User: The target is a glutamate/phenylalanine/leucine/valine/L-tryptophan dehydrogenase dimerisation domain-containing protein.

Target sequence: MTSNALVQDDPFIIAQQQLALVAERLKLDDGMQQLLRTPNRELTVTFPMIMDDGRTQVFTGYRVQHNVARGPAKGGIRYSPLVNLNEVRALSMWMTWKCAVVNLPFGGAKGGVCCNTKAMSRHEIERLTRRYATEIAFLIGPTSDIPAPAMYTDAQVMAWIMDTYSMHKGYSVPGVVTGKPLSVGGSLGRPEATGRGCVFTILQAAKHLGINIEGLVSGHIC

Starting minibinder: MSKESKLLALIILIVGLIYGMNTGNKKDVDEYIEFVRKKVEKGSLSQEEFDQIAKTLLEFRKRLP

Here is the predicted structure of the unmutated complex.
């Protein structure tokens, strides 16, 4: 039980290793392998926030865009004490794979804030959300990078992000996020509704949905 | 084929290989291939693209239990 166990548990290292094995098998050229394993853009932000009790607490947040070749980046925002840059990197890669598998014209992105929402009031979560949205506002947008719900975030968090972003723009931009509250169809609370965008893992997708195949293995190798 | 179409097909193949490595059995790879074949029926993927991907996945499949 050595430091190797921590490396083996790192989701970004695992994702890189799996891609490397596939790249070797496919004899991908170095440029294509680097394109697929390297996130396009990464943003780490730290921001202070005044908590309900008056204390200042500093939070760290991330947004990673893995690939935008197929369209604007898309992916959820996670609030968890376990969030770190490598986790967000790995999840952004998986979002690229997922969108391609279900043939959506989006690239992959992921974001998150290292925080414990269970120890925070609703007012603190709103302030956190609006502060995070402000810090990433220059990166997101309906044609560039579209957040969605993920672990410990929900439709209300998306509404706060949209509102904050729209305030910075000076007009309403509902398309900056997905998963906002809806009156009827989208908020029925069925397990399938929670499967949108974020819950369907690459393993589940491969088992039940699949991948649109371009026949590019030979084209990219040649 | 466009760059986006070629990249999509490559990603689909990569996912199939990673999925096969993780599940380790022929049955799961076969289900994946069938799911991808249905994309041809929906017009999302050409028959030629599917044939190329299926060939690679079937070769990989031979090594699985």
């Amino acid at each position: 039980m050595t430091s190797n166990a921590l490396v083996q548990d790192d989701p970004f290292i695992i994702a890189q290793q799996q891609l490397a094995l596939v790249a070797e098998r496919l004899k991908l050229d170095d440029g294509m392998q680097q394109l697929l394993r390297t996130p396009n853009r990464e943003l780490t932000v730290t921001f202070p926030m005044i908590m309900d009790d008056g204390r200042t607490q500093v939070f760290t947040g991330y947004r990673v865009q893995h690939n935008v070749a197929r369209g604007p980046a898309k992916g959820g925002i996670r609030y968890s004490p376990l969030v770190n840059l490598n986790e967000v990197r790995a999840l952004s890669m998986w979002m690229t794979w997922k969108c391609a598998v279900v043939n959506l014209p989006f690239g992959g992105a992921k974001g998150g804030v290292c925080c414990n929402t269970k120890a925070m009031s609703r007012h603190e979560i709103e302030r956190l959300t609006r502060r995070y949205a402000t810090e990433i506002a220059f990166l997101i947008g309906p044609t560039s990078d579209i957040p969605a719900p993920a672990m410990y975030t929900d439709a209300q968090v998306m509404a706060w992000i949209m509102d904050t972003y729209s305030m910075h723009k000076g007009y309403s931009v509902p398309g900056v996020v997905t998963g906002k509250p809806l009156s009827v169809g989208g908020s029925l609370g069925r397990p399938e509704a929670t499967g949108r965008g974020c819950v369907f893992t690459i393993l589940q997708a491969a088992k039940h949905l699949g991948i649109n195949i371009e026949g590019l293995v030979s084209g990219h190798i040649c | 084929m466009s760059k986006e179409s070629k990249l999509l097909a490559l990603i689909i193949l990569i996912v199939g290989l990673i999925y096969g490595m993780n599940t380790g059995n022929k049955k799961d790879v076969d289900e994946y291939i069938e799911f991808v074949r249905k994309k041809v029926e929906k017009g999302s993927l050409s028959q030629e693209e599917f044939d190329q991907i299926a060939k690679t996945l079937l070769e990989f499949r031979k090594r699985l239990p």

Reply: All structures and outcomes here are computed predictions, untested by experiment.

User: Does N22Y/F35W make the binder bind the target better?

Reply: No, it is predicted to bind worse. Binder Asn22, in helix 1, hydrogen-bonds to target Gln18, while binder Phe35, in helix 2, has no stable contact. Losing that bond may matter, but the variant cannot be placed reliably, and this round cannot separate the edits.

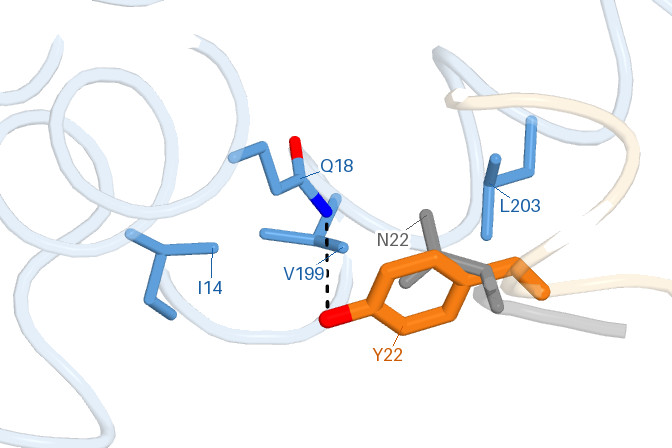
N22Y is shown with the old side chain in gray, the new one in orange, and target Ile14, Gln18, Val199 and Leu203 in blue. In every panel, a dashed line is a polar contact in that particular model; the text follows the consensus of the predictions, so the two can differ.

User: Tell me if Y19E/Y32V compromises binding.

Reply: Yes, predicted binding is badly compromised. Neither binder Tyr19 in helix 1 nor Tyr32 in helix 2 consistently touches the target, and the variant's placement is uncertain, so contacts don't explain the drop. The rings may support the binder's own fold.

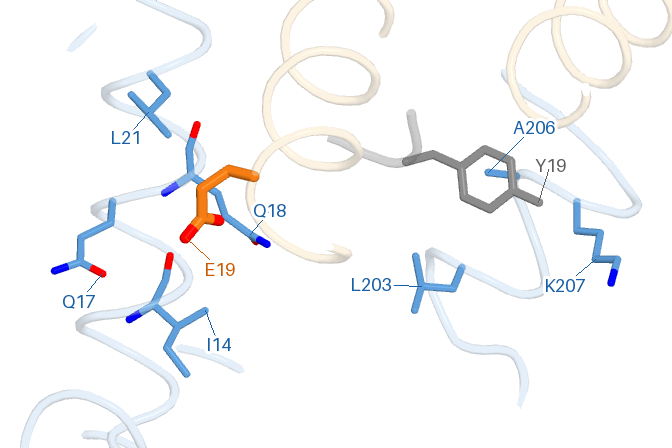
Y19E is overlaid on the earlier pose, near target Gln17, Gln18, Leu203 and Lys207.

User: How does K6T compare with the best design so far in affinity?

Reply: It is predicted to outperform it, and the edit is kept. Neither lysine nor threonine at this helix 1 position holds a target contact. The binder shifts on the target, but no direct interaction accounts for the gain.

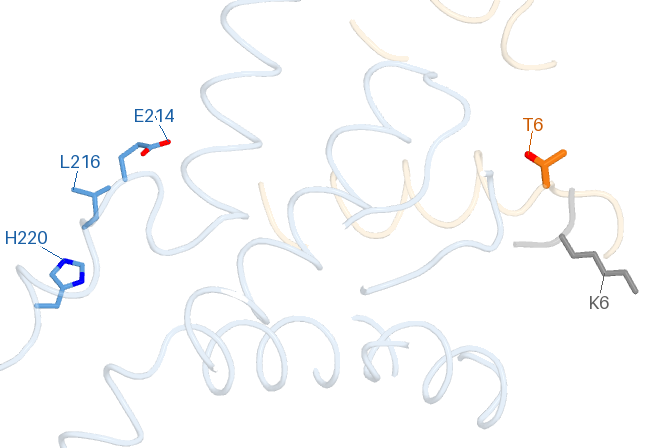
K6T is shown with target Glu214, Leu216 and His220.

User: Is binding gained or reduced with Y32N/F35Y?

Reply: Sharply reduced, in the prediction. In the shifted arrangement, binder Tyr32 grazes target Val101 and Thr201, and binder Phe35 rests against target Val101 and Cys198. Added polarity may suit this patch poorly, but no dependable pose emerges, and neither edit can be blamed alone.

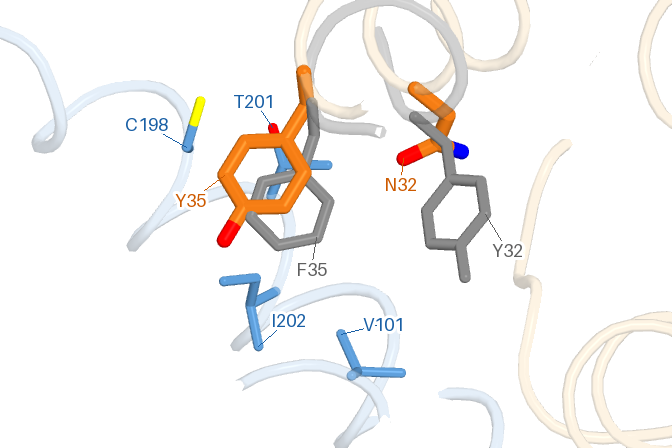
Y32N/F35Y is overlaid on the earlier pose, beside target Val101, Cys198, Thr201 and Ile202.

User: Briefly: Y32S and binding?

Reply: It greatly impairs predicted binding and leaves the pose unresolved. That is a high price for replacing a light touch on target Val101 and Thr201. Valine, asparagine and serine here all appear in much poorer variants, suggesting that the large ring braces the binder's helices, though only serine is tested alone.

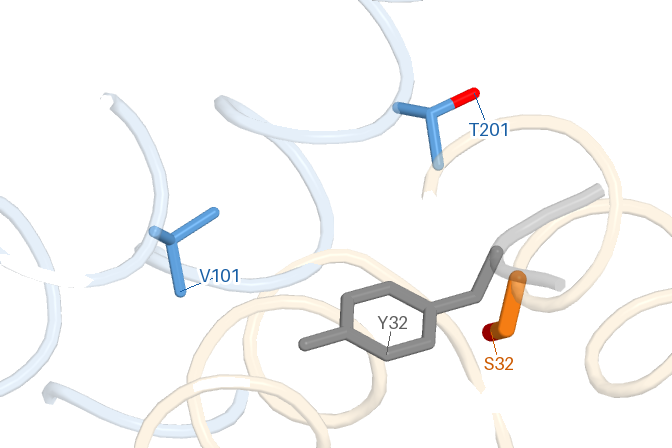
Y32S is overlaid on the earlier pose, beside target Val101 and Thr201.

User: Does L8R make the binder bind better?

Reply: Yes, predicted binding goes up, and L8R joins K6T in the best design so far. Binder Leu8, in helix 1, lies against target Ala100. Arginine keeps that contact, reaches target Arg70, and hydrogen-bonds to target Asn103 and the backbone of Ala100 and Val101. These bonds plausibly outweigh repulsion from Arg70. Binder Ile12 and Lys39 also gain contact with target Val101, and binder Ser44 with target Asn103, while binder Leu7 leaves target Arg70.

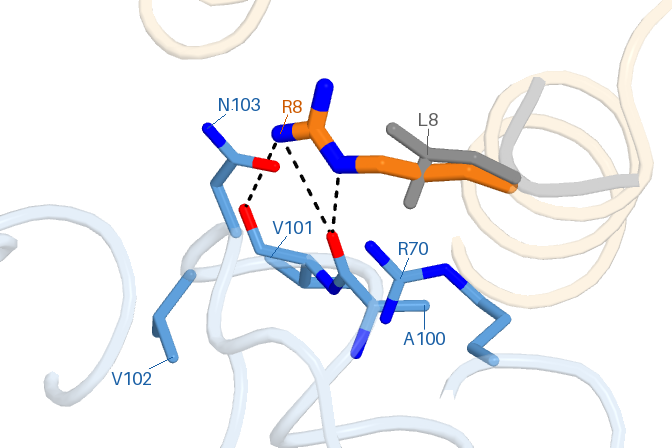
L8R is shown with target Arg70, Ala100, Val101 and Asn103.

User: Tell me if I14F compromises binding.

Reply: Yes, severely, according to the prediction. Binder Ile14, midway along helix 1, nestles against target Leu19 and Val22. Phenylalanine is also hydrophobic, but its ring may not fit there. Without a trustworthy pose, that remains an inference.

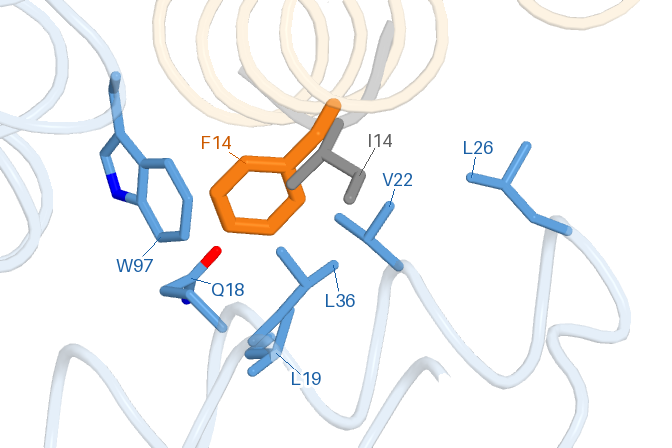
I14F is shown among target Leu19, Val22, Leu26 and Trp97.

User: How does L10S compare with the best design so far?

Reply: Its predicted affinity falls far short. Binder Leu10, in helix 1, covers target Leu28 and Met32, and the small, polar serine loses both, probably leaving a greasy patch poorly filled. Binder Leu7 picks up target Met32, and binder Ile11 reaches target Leu36. However, binder Leu17 and Phe60 lose target Arg25, and binder Met21 loses target Leu21.

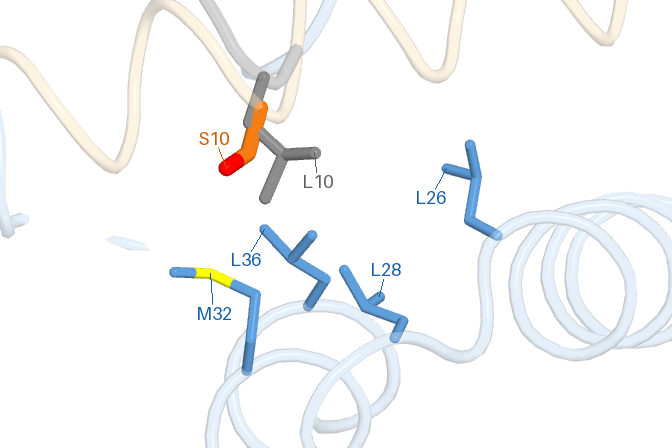
L10S is shown with target Leu26, Leu28, Met32 and Leu36.

User: Is binding gained or reduced with I14L?

Reply: Computed binding is greatly reduced. Leucine retains target Leu19 and Val22 and even adds Trp97, so the contacts alone don't explain it. Together with I14F, this round suggests that the site prefers isoleucine's particular shape, branched close to the backbone.

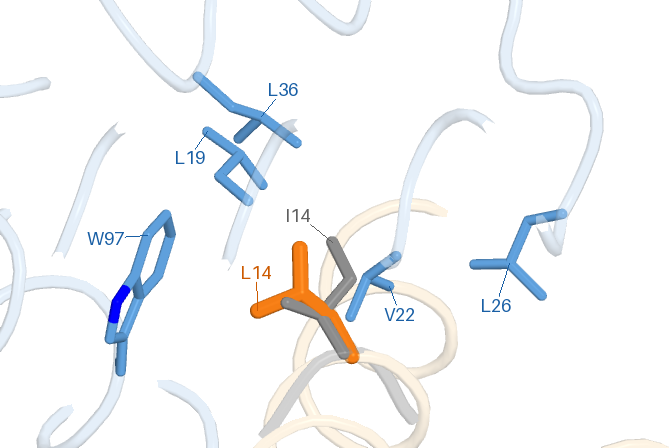
I14L is shown among target Leu19, Val22 and Trp97.

User: Briefly: F35L and binding?

Reply: It impairs predicted binding. Binder Phe35 lies across target Val101, Gly197 and Cys198. Leucine keeps Cys198 and finds Thr201 on the target but gives up the others, so the broad ring seems to cover this surface better.

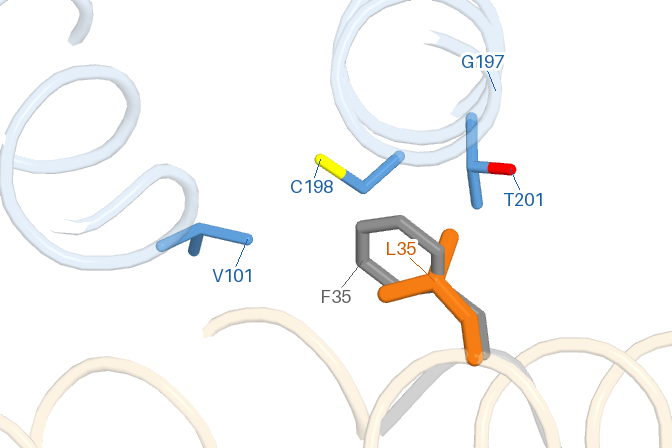
F35L is shown with target Val101, Gly197, Cys198 and Thr201.

User: Does L17P make the binder bind better?

Reply: No, it is expected to bind far worse. Binder Leu17 sits against target Val22, Arg25 and Leu26, whereas the variant has no reliable placement. Proline lacks the backbone hydrogen used in helical bonding, so it probably distorts helix 1 as well as removing leucine's packing.

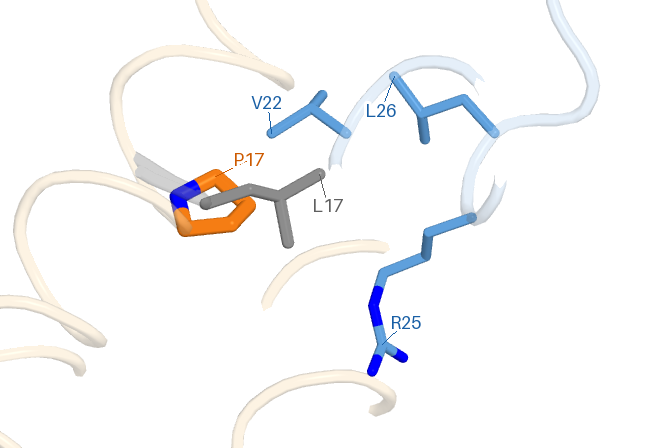
L17P is overlaid on the earlier pose, beside target Val22, Arg25 and Leu26.

User: Tell me if I11W compromises binding.

Reply: Yes, modelled binding suffers heavily. Binder Ile11, in helix 1, fits against target Trp97 and Ala100. Tryptophan additionally reaches target Leu36, His66 and Thr96, but binder Ile18 and Asn22 lose target Leu209, and binder Tyr19 loses target Ala205. Its bulk may change how the whole helix is seated.

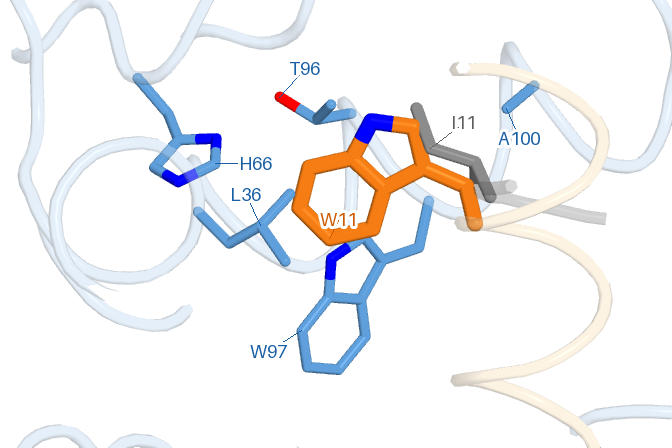
I11W is shown with target Leu36, His66, Thr96, Trp97 and Ala100.

User: How does T6K/R63E compare with the best design so far?

Reply: It comes out ahead in predicted affinity, and both edits carry forward. Binder position 6 returns to lysine, still without a lasting contact. In helix 3, binder Arg63 puts a positive charge near target Arg25, whereas Glu63 forms a salt bridge with it. Turning repulsion into attraction is the likely benefit, though this round doesn't isolate it. The contacts with target Leu209 and Ala205 vanish here too, so their loss alone is unlikely to explain I11W.

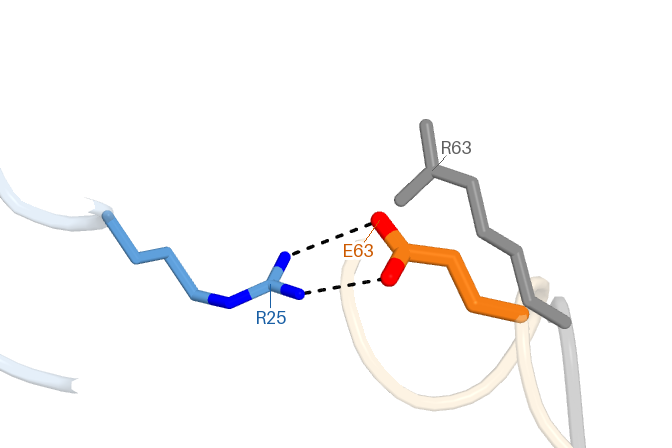
R63E is shown with target Arg25.

User: Is binding gained or reduced with E31M?

Reply: Neither; predicted binding is about the same, and the edit is not kept. Binder Glu31, in helix 2, has no persistent target contact, and methionine only brushes target Gln204, apparently too lightly to matter.

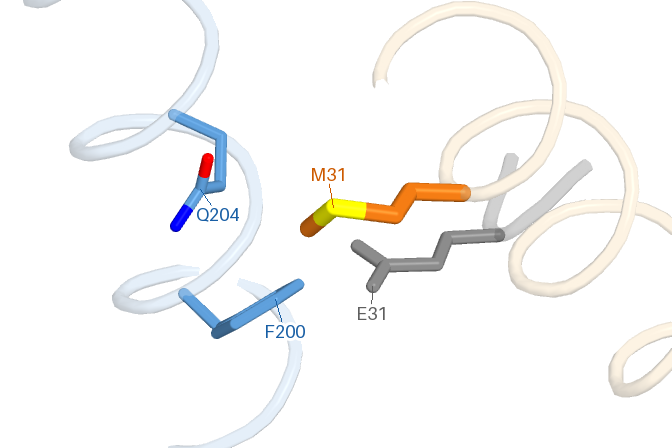
E31M is shown with target Phe200 and Gln204.

User: Briefly: E63M and binding?

Reply: It weakens predicted binding, so binder Glu63 stays. Uncharged methionine merely skims target Arg25, and the salt bridge is gone. This supports the idea that the negative charge itself helps, beyond simply removing arginine's repulsion.

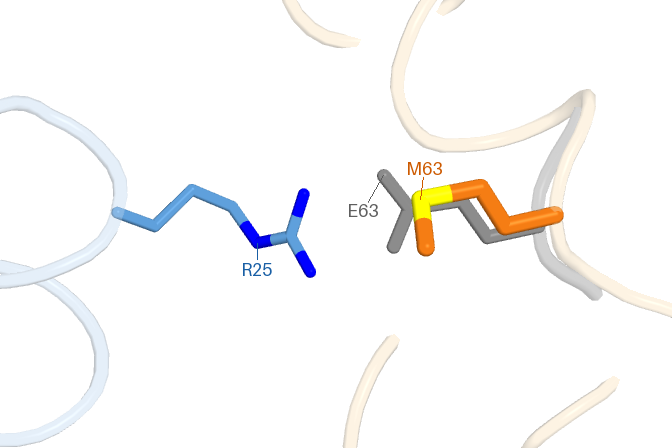
E63M is shown with target Arg25.

User: Does I11R make the binder bind better?

Reply: No, predicted binding is much worse. Arginine keeps isoleucine's contacts with target Trp97 and Ala100, but brings a positive charge against target Arg70. Binder Glu4 and Arg8 lose their packing on that residue, and Arg8 also loses its hydrogen bond to the target's Ala100 backbone, although binder Ile14 gains target Leu36. A long, charged side chain in this hydrophobic spot seems to unsettle its neighbours.

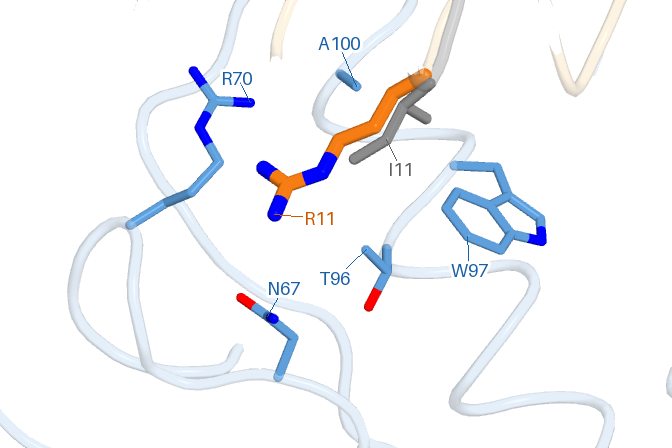
I11R is shown with target Asn67, Arg70, Trp97 and Ala100.

User: Which design is best overall?

Reply: The one carrying L8R/R63E, with position 6 back at its original lysine. It is predicted to bind far better than the start, and its interface is modelled with confidence.

Final sequence: MSKESKLRALIILIVGLIYGMNTGNKKDVDEYIEFVRKKVEKGSLSQEEFDQIAKTLLEFRKELP

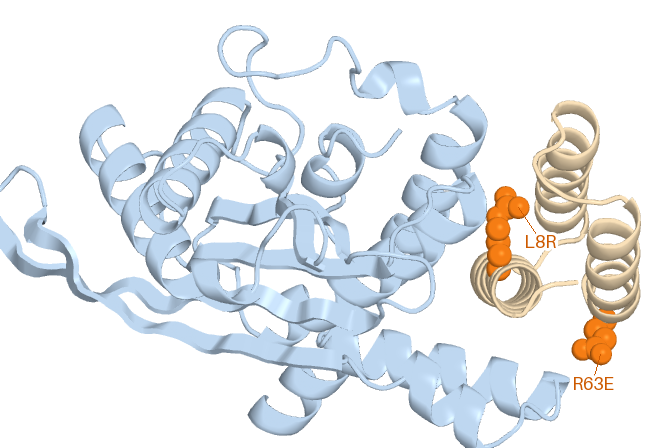
The whole complex shows the target in pale blue and the binder in pale orange, with the L8R/R63E side chains as orange spheres.

User: What does this target want from a binder?

Reply: The predictions favor a closely fitted hydrophobic face on helix 1. That means binder Leu10 against target Leu28 and Met32, binder Ile11 against target Trp97 and Ala100, binder Ile14 against target Leu19 and Val22, and binder Leu17 against target Val22, Arg25 and Leu26.

Around that face, they favor arginine at binder position 8 to hydrogen-bond with target Asn103 and the nearby backbone, and glutamate at binder position 63 to pair with target Arg25. In binder helix 2, they favor keeping Phe35 on target Val101 and retaining Tyr32, perhaps as structural support.

On the binder, they argue against a small polar residue at 10, extra bulk or positive charge at 11, even a similar hydrophobic replacement at 14, proline at 17, loss of the rings at 32 and 35, and loss of the negative charge at 63.